# Editing a nanobody against a PqqD family protein

The target was a PqqD family protein from Bacillaceae, and the binder a 117-residue nanobody. All structures here were computed, and each effect on binding comes from a calculation rather than an experiment.

Target sequence: MRRQYIRNDECEATQLNDEWLILNTNNFTVTKVNEVGGFCWNLLSEIQTISDLAYAVEKHFDGAGSNEKVRQELSEFMNELLKCELIHLVS

Starting nanobody: QVQLVESGGGLVQPGGSLRLSCAASRSLSDFLAVGWYRQAPGKERESVASHIINGNTRYADSVKGRFTISRDNAKNTVYLQMNSLKPEDTAVYYCTTVDLRTHRQSWGQGTQVTVSS

Co-folded model of the target and the binder:
Amino acid sequence: MRRQYIRNDECEATQLNDEWLILNTNNFTVTKVNEVGGFCWNLLSEIQTISDLAYAVEKHFDGAGSNEKVRQELSEFMNELLKCELIHLVS
Amino acid sequence: QVQLVESGGGLVQPGGSLRLSCAASRSLSDFLAVGWYRQAPGKERESVASHIINGNTRYADSVKGRFTISRDNAKNTVYLQMNSLKPEDTAVYYCTTVDLRTHRQSWGQGTQVTVSS
């Protein structure tokens, strides 16, 4: 299945040291993500698939692990962002 | 725990202006975000304006160009300047904050704004 994701407009990210805080400005809820999550968040200003994100993560972060493991972790991360209403499915 | 006290509401004619104030019992640097919500009778509460610790401001489409959020860190006070007021702006306006460390949300008691001829 080839899902396409994009971040919601109402969200603001703030980087504090090595942590990222993503604020939903409609309901003032906060989601904390790590450095890889923040990197992905920046990419999600454009439509992305899991394959797009995995390629970018593997290229940017040395020792990211196997492609299969990276894709699994990204899939779980996208599901959490959907649940928190920080991103939405395009297709 | 933070106490938030709103003031500056009242009755104003269409086209008029009001400035709302929200005095916080703690430094504004303690908050990831501060903002204003409003609730009209029979309607759900909606976000109006937000000022994020990163410096960005955001506004509901219905108030863009008419409302301005600002803060005075020395006075621990958040403001909402409301210009070109319309009857549709009639609501109770609430000051709200998100704690930077705990991420807990806090709310004031609200201040009534009524825009009527």
């Amino acid at each position: 299945m080839r899902r396409q994701y994009i971040r919601n407009d109402e969200c603001e990210a703030t980087q504090l040291n090595d942590e990222w805080l993503i604020l939903n400005t409609n309901n003032f809820t906060v989601t904390k993500v790590n450095e890889v999550g923040g990197f992905c968040w920046n990419l999600l200003s454009e439509i992305q698939t899991i394959s797009d994100l995995a390629y970018a993560v593997e290229k940017h972060f040395d020792g990211a692990g196997s492609n299969e493991k990276v894709r699994q972790e990204l899939s779980e991360f996208m599901n959490e962002l959907l649940k928190c209403e920080l991103i939405h499915l395009v297709s | 725990q933070v106490q938030l006290v709103e003031s500056g509401g009242g009755l104003v004619q269409p086209g008029g202006s009001l400035r709302l104030s929200c005095a916080a019992s703690r430094s504004l640097s303690d908050f990831l975000a501060v903002g204003w919500y409003r609730q009209a009778p029979g309607k759900e509460r909606e976000s109006v304006a937000s000022h994020i610790i990163n410096g960005n401001t955001r506004y509901a489409d219905s108030v863009k160009g008419r409302f301005t959020i600002s803060r005075d860190n020395a006075k621990n006070t958040v403001y909402l300047q409301m210009n070109s007021l319309k009857p549709e702006d009639t609501a109770v306006y609430y000051c709200t904050t998100v704690d930077l460390r705990t991420h807990r949300q806090s709310w004031g008691q609200g201040t009534q704004v009524t825009v009527s001829s």

Residues are numbered sequentially along each chain, not by an antibody numbering scheme.

The starting design lay across several target strands and the loop from T25 to N27. The binder's A33, Y37, S50, T96, V98 and Q105 surrounded the target's F28, while its framework residues Y37 and S47 hydrogen-bonded to the loop's backbone. In CDR2, N54, N56 and R58 made polar contacts with the target's E12. The binder's L32 rested on the target's L21, L23 and V30.

Each variant was built on the best design so far, called the baseline, and compared with it.

## 1. T96I

With T96I in CDR3, computed binding went up. Both side chains touched the target's F28, but isoleucine replaces threonine's hydroxyl with hydrocarbon, probably a better neighbour for an aromatic ring. Although some contacts elsewhere were lost, including the binder's A33 against F28, this became the baseline.

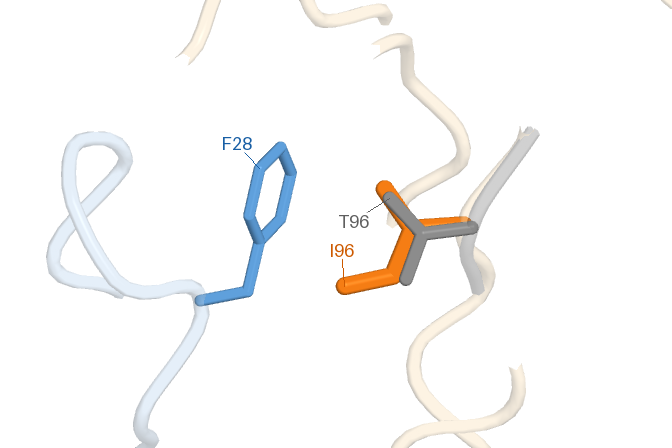
T96I beside the target's F28, with the old side chain gray, the new one orange and target residues blue. Here and below, any dashes link polar atoms that lie close in one sampled model; the text goes by what most predictions agree on, which may be fewer bonds.

## 2. L32N

L32N in CDR1 was predicted to impair binding. Asparagine still reached the target's L21 and V30, but a polar amide presumably suited these greasy side chains less well than leucine had. The binder's S47 also lost its hold on the target loop. Leucine stayed.

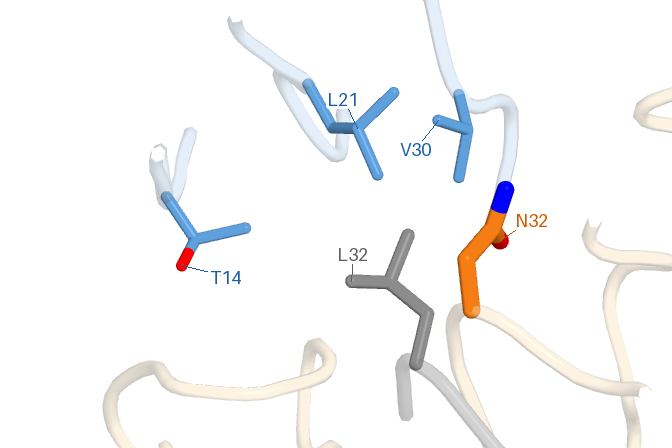
L32N with the target's T14, L21 and V30.

## 3. I52F

The predicted effect of I52F in CDR2 was positive. Isoleucine had touched only the target's E12, whereas phenylalanine spread across E12, A13, T14 and L23. The broad ring seemed to cover strand surface that the smaller residue had left open. F52 joined I96 in the baseline.

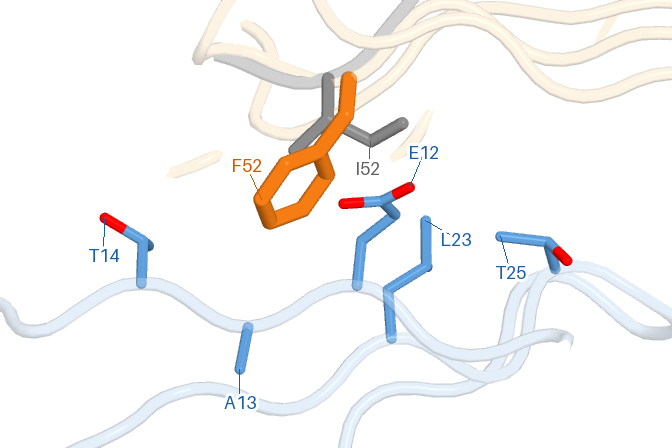
I52F with the target's E12, A13, T14, L23 and T25.

## 4. S50V

S50V, also in CDR2, sent computed binding down sharply. Valine kept serine's contact with the target's F28 and added T25. Nearby, the binder's F52 left A13 and its S47 left N26. These mixed shifts did not explain so large a drop, and the variant was set aside.

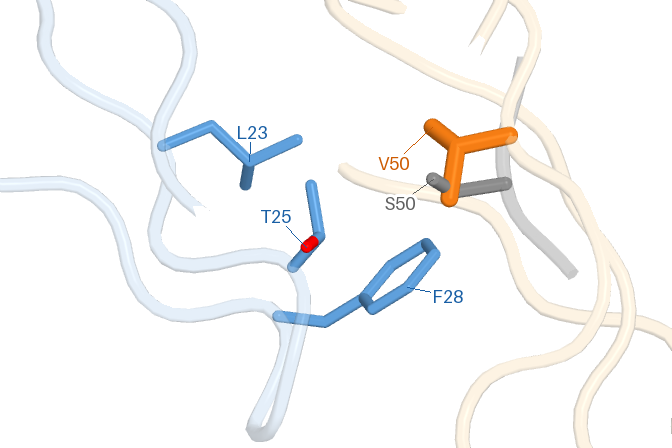
S50V with the target's L23, T25 and F28.

## 5. Q105R

After Q105R in CDR3, computed binding was about the same. Arginine, like glutamine, lay against the target's F28 and hydrogen-bonded to the backbone of N27, though the bond to F28's backbone disappeared. Either long, polar side chain apparently served here. The baseline kept glutamine.

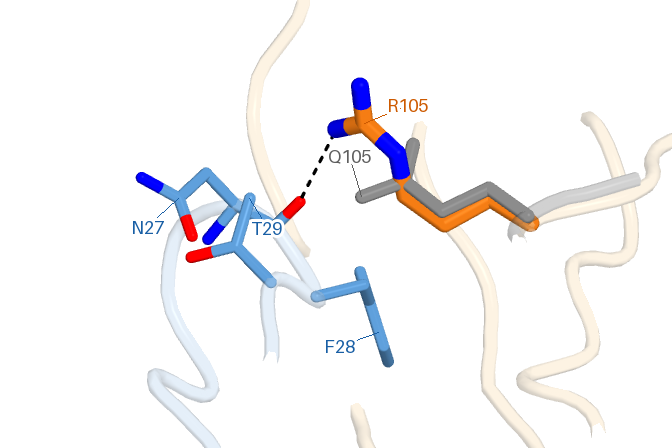
Q105R with the target's N27, F28 and T29.

## 6. G35D, S50A and F52Y

Together, G35D, S50A and F52Y were predicted to impair binding severely. The variant could not be placed reliably on the target, so its contacts were unknown. In the baseline, G35 in CDR1 had grazed the target's F28, S50 had rested against it, and F52 had covered the neighbouring strands. A charge near F28 could be costly, but no single change could be blamed. None was kept.

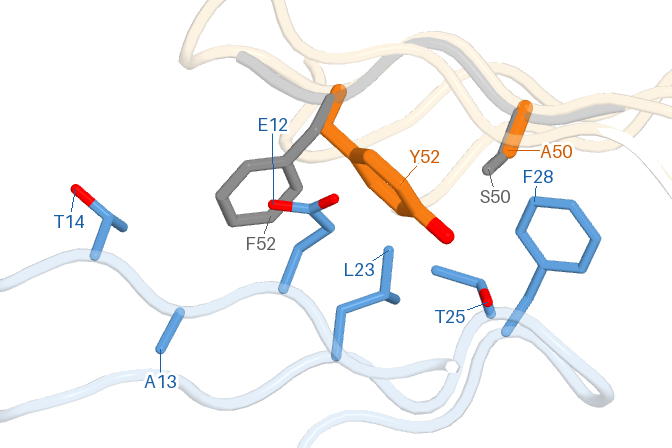
F52Y and S50A, laid onto the earlier design's pose, with the target's E12, A13, T14, L23, T25 and F28.

## 7. R58Y

R58Y in CDR2 had a negative predicted effect. Arginine had formed a salt bridge with the target's E12 and a hydrogen bond to the backbone of D9. Tyrosine touched E10 and T25 but made neither interaction, probably leaving this acidic patch without a suitable partner. Arginine remained.

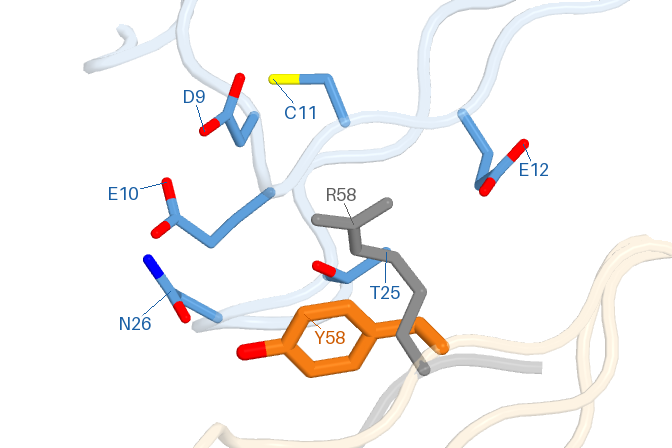
R58Y with the target's D9, E10, C11, E12, T25 and N26.

## 8. R58H

R58H left computed binding essentially level. Histidine also lacked the salt bridge and the bond to D9, but unlike tyrosine it stayed against the target's E12 and hydrogen-bonded to it. The binder's Y37 gained contacts with N27 and F28 as well. A polar link to E12 may therefore matter more than a formal charge. The baseline was unchanged.

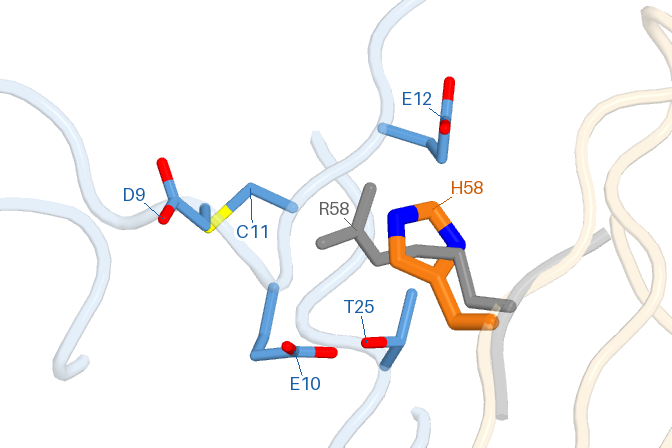
R58H with the target's D9, E10, C11, E12 and T25.

## 9. F52H, I96F and V98L

Computed binding went down a long way with F52H, I96F and V98L. Histidine held on to the target's E12 and L23 but gave up A13 and T14. In CDR3, F96 still met F28, and L98 reached beyond it to L23 and V30. Reduced coverage at position 52 or crowding around F28 might have been responsible, but the variant could not separate them. It was discarded.

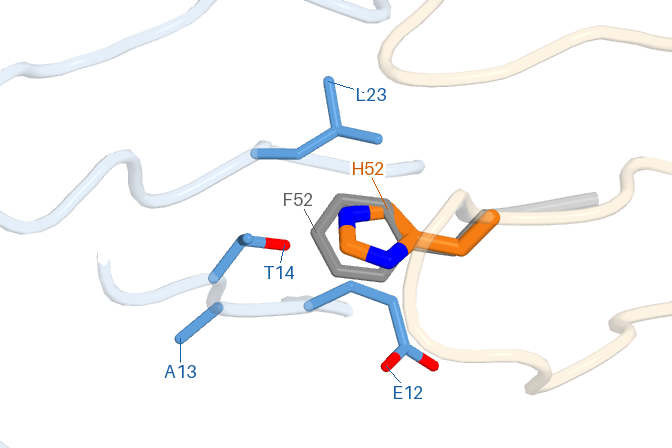
F52H with the target's E12, A13, T14 and L23.

## 10. V34T, F52I and I96T

The combination of V34T, F52I and I96T had a strongly negative predicted effect. Position 34 in CDR1 only brushed the target's F28 with either side chain. I52 touched T25 but lost A13 and T14, and T96 returned a hydroxyl to the neighbourhood of F28. Undoing both earlier gains was a plausible cause, though V34T may have contributed. The baseline stood.

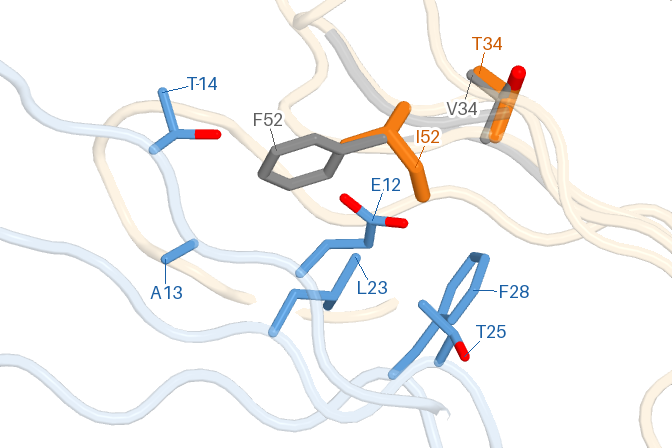
F52I and V34T with the target's E12, A13, T14, L23, T25 and F28.

## 11. S50V, N54T and Q105R

S50V, N54T and Q105R together were predicted to improve binding. V50 touched the target's T25 and F28, and R105 lay against F28 while bonding to the backbone of N27. Position 54 in CDR2 stayed peripheral, with threonine skimming E12 and T14. The binder's H103 gained a contact with K32.

Alone, S50V had been strongly unfavorable and Q105R neutral, and N54T had not been tried separately. The contacts did not explain the turnaround, so the credit belonged to the combination. All three changes entered the baseline.

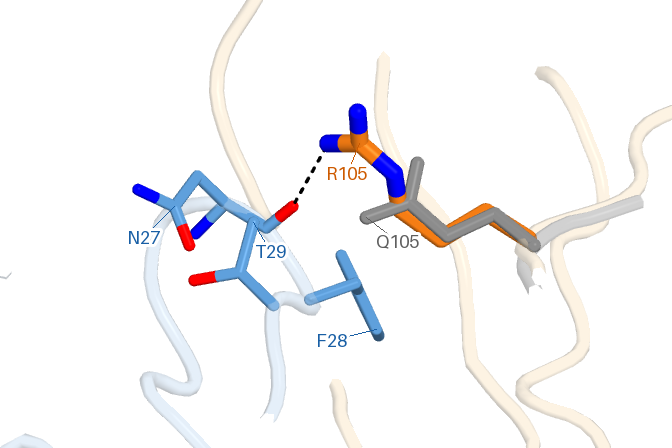
Q105R with the target's N27, F28 and T29.

## 12. G35D, R58I and L100S

With G35D, R58I and L100S, computed binding went down steeply, and no dependable pose emerged. In the baseline, R58 had paired with the target's E12 and bonded to the backbone of D9 and C11, which isoleucine's side chain cannot do. L100 in CDR3 had offered a hydrophobic contact to L16, and G35 had sat near F28. Any of the changes could have hurt, and all were dropped.

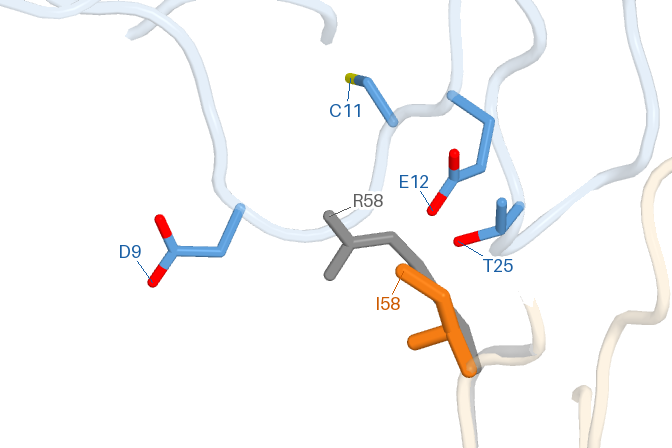
R58I, laid onto the earlier design's pose, with the target's D9, C11, E12 and T25.

## 13. F52P

The predicted effect of F52P was negative. Proline touched only the target's E12, giving up A13, T14 and L23. That fitted the idea that this position needs a broad side chain, although proline may also have constrained the CDR2 backbone. Phenylalanine was retained.

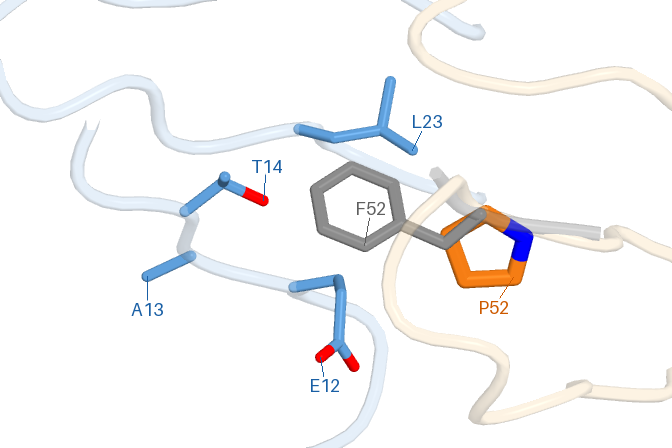
F52P with the target's E12, A13, T14 and L23.

## 14. V50S, F52I and I96T

V50S, F52I and I96T, each a return to the starting residue, were predicted to impair binding greatly. Serine lost the target's T25, isoleucine lost A13 and T14 while picking up T25, and threonine stayed against F28. T54 and R105 were evidently not enough without the larger hydrophobic side chains, so the baseline held.

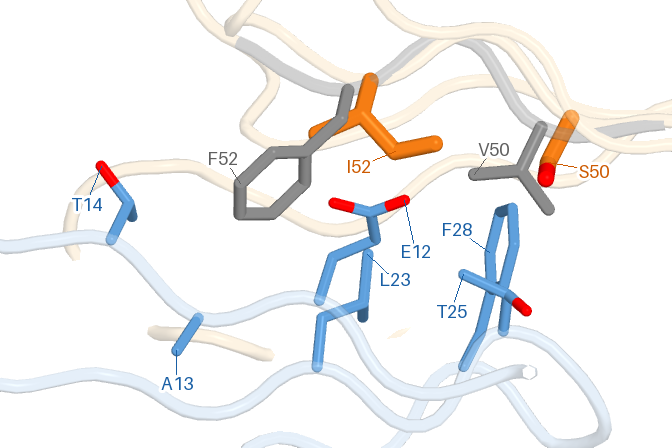
F52I and V50S with the target's E12, A13, T14, L23, T25 and F28.

## 15. G35R

G35R brought computed binding down heavily. Glycine had made only glancing contact with the target's F28, and the arginine variant had no trustworthy pose. There may simply have been no room for a long, charged side chain here, an idea also consistent with the aspartate variants. Glycine stayed.

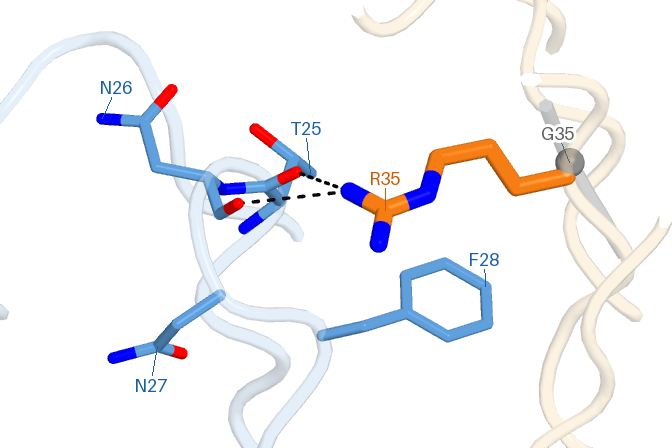
G35R with the target's T25, N26, N27 and F28.

## 16. V50Q

For V50Q, the predicted effect was strongly negative. Glutamine still touched the target's F28 and made a hydrogen bond to the backbone of T25. However, the binder's S47 lost its own bond to that backbone, and F52 slipped off A13. The longer side chain may have displaced its neighbours, and valine was kept.

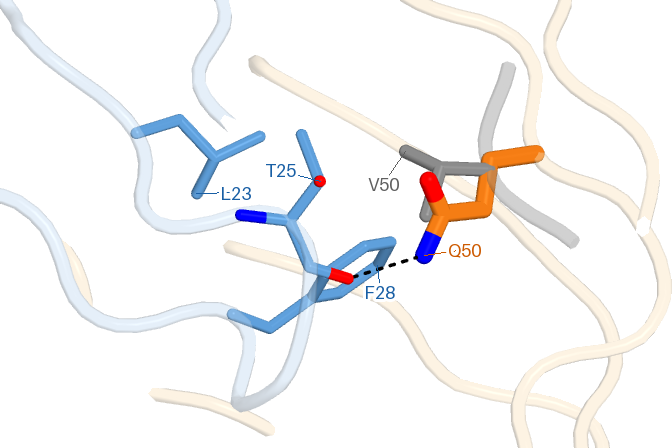
V50Q with the target's L23, T25 and F28.

## 17. L32Y

L32Y was predicted to impair binding by a wide margin. Tyrosine kept the target's L21 and V30, added L23, and hydrogen-bonded to T14 and the backbone of E12. Meanwhile, the binder's F52 lost A13 and T14, and its N56 no longer rested against E12. The new ring seemed to compete for surface that CDR2 already covered, so its extra contacts came at a price. It was not adopted.

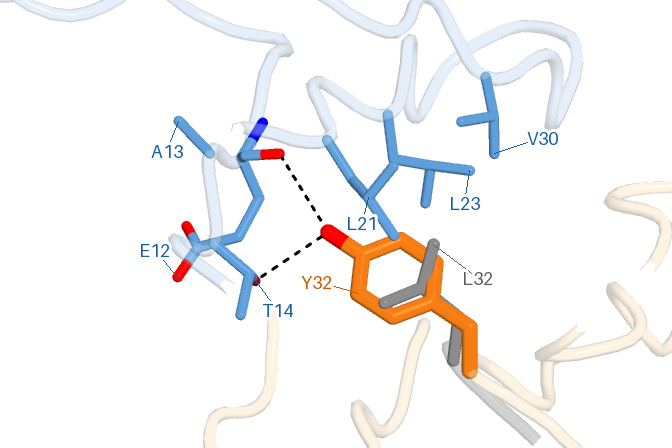
L32Y with the target's E12, A13, T14, L21, L23 and V30.

## 18. A33N

Computed binding went down markedly with A33N in CDR1. Alanine had sat just within reach of the target's L23, while the asparagine variant could not be positioned with confidence. A larger, polar group may have fitted poorly near L23 and F28. Alanine remained.

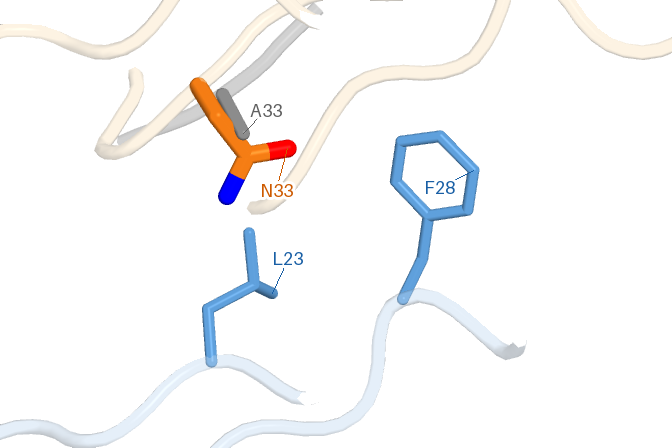
A33N with the target's L23 and F28.

## The final design

The best design was variant 11, carrying S50V, I52F, N54T, T96I and Q105R. Its computed binding was far better than the starting design's, and its interface was predicted with confidence.

Final nanobody: QVQLVESGGGLVQPGGSLRLSCAASRSLSDFLAVGWYRQAPGKERESVAVHFITGNTRYADSVKGRFTISRDNAKNTVYLQMNSLKPEDTAVYYCITVDLRTHRRSWGQGTQVTVSS

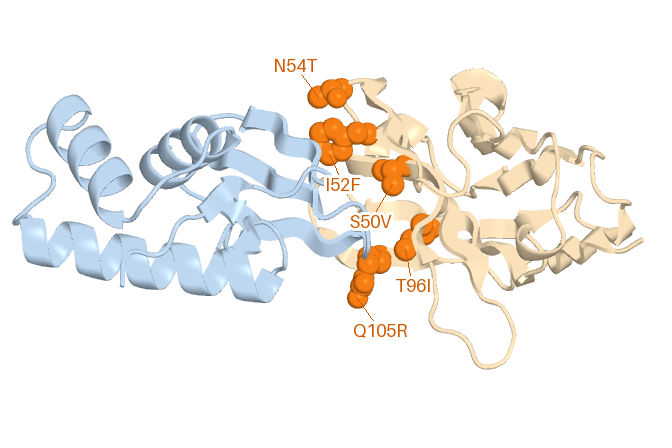
The whole final complex, with the target pale blue, the binder pale orange and side chains that differ from the start as orange spheres.

## What this target wants

The predictions favor a compact hydrophobic surround for the target's F28, formed by the binder's I96, V98 and V50. Valine at 50 was favorable only in the design that also had T54 and R105. Next to this cluster, they favor phenylalanine at 52 to span the target's E12 to T14 and L23, and leucine at 32 against L21 and V30.

At the polar edges, they favor arginine or histidine at 58 to engage the target's E12, and accept glutamine or arginine at 105 against the backbone of N27. The final model also had the binder's S47 bonded to the backbone of T25, N56 bonded to E12, L100 on L16, and H103 on V30 and K32, though none of these was tested alone.

The predictions argue against replacing the small G35 and A33 with larger charged or polar residues, shrinking F52, or losing the link from position 58 to E12. They also disfavor asparagine at 32, as well as tyrosine at 32 and glutamine at 50, whose new hydrogen bonds came with the loss of their neighbours' contacts.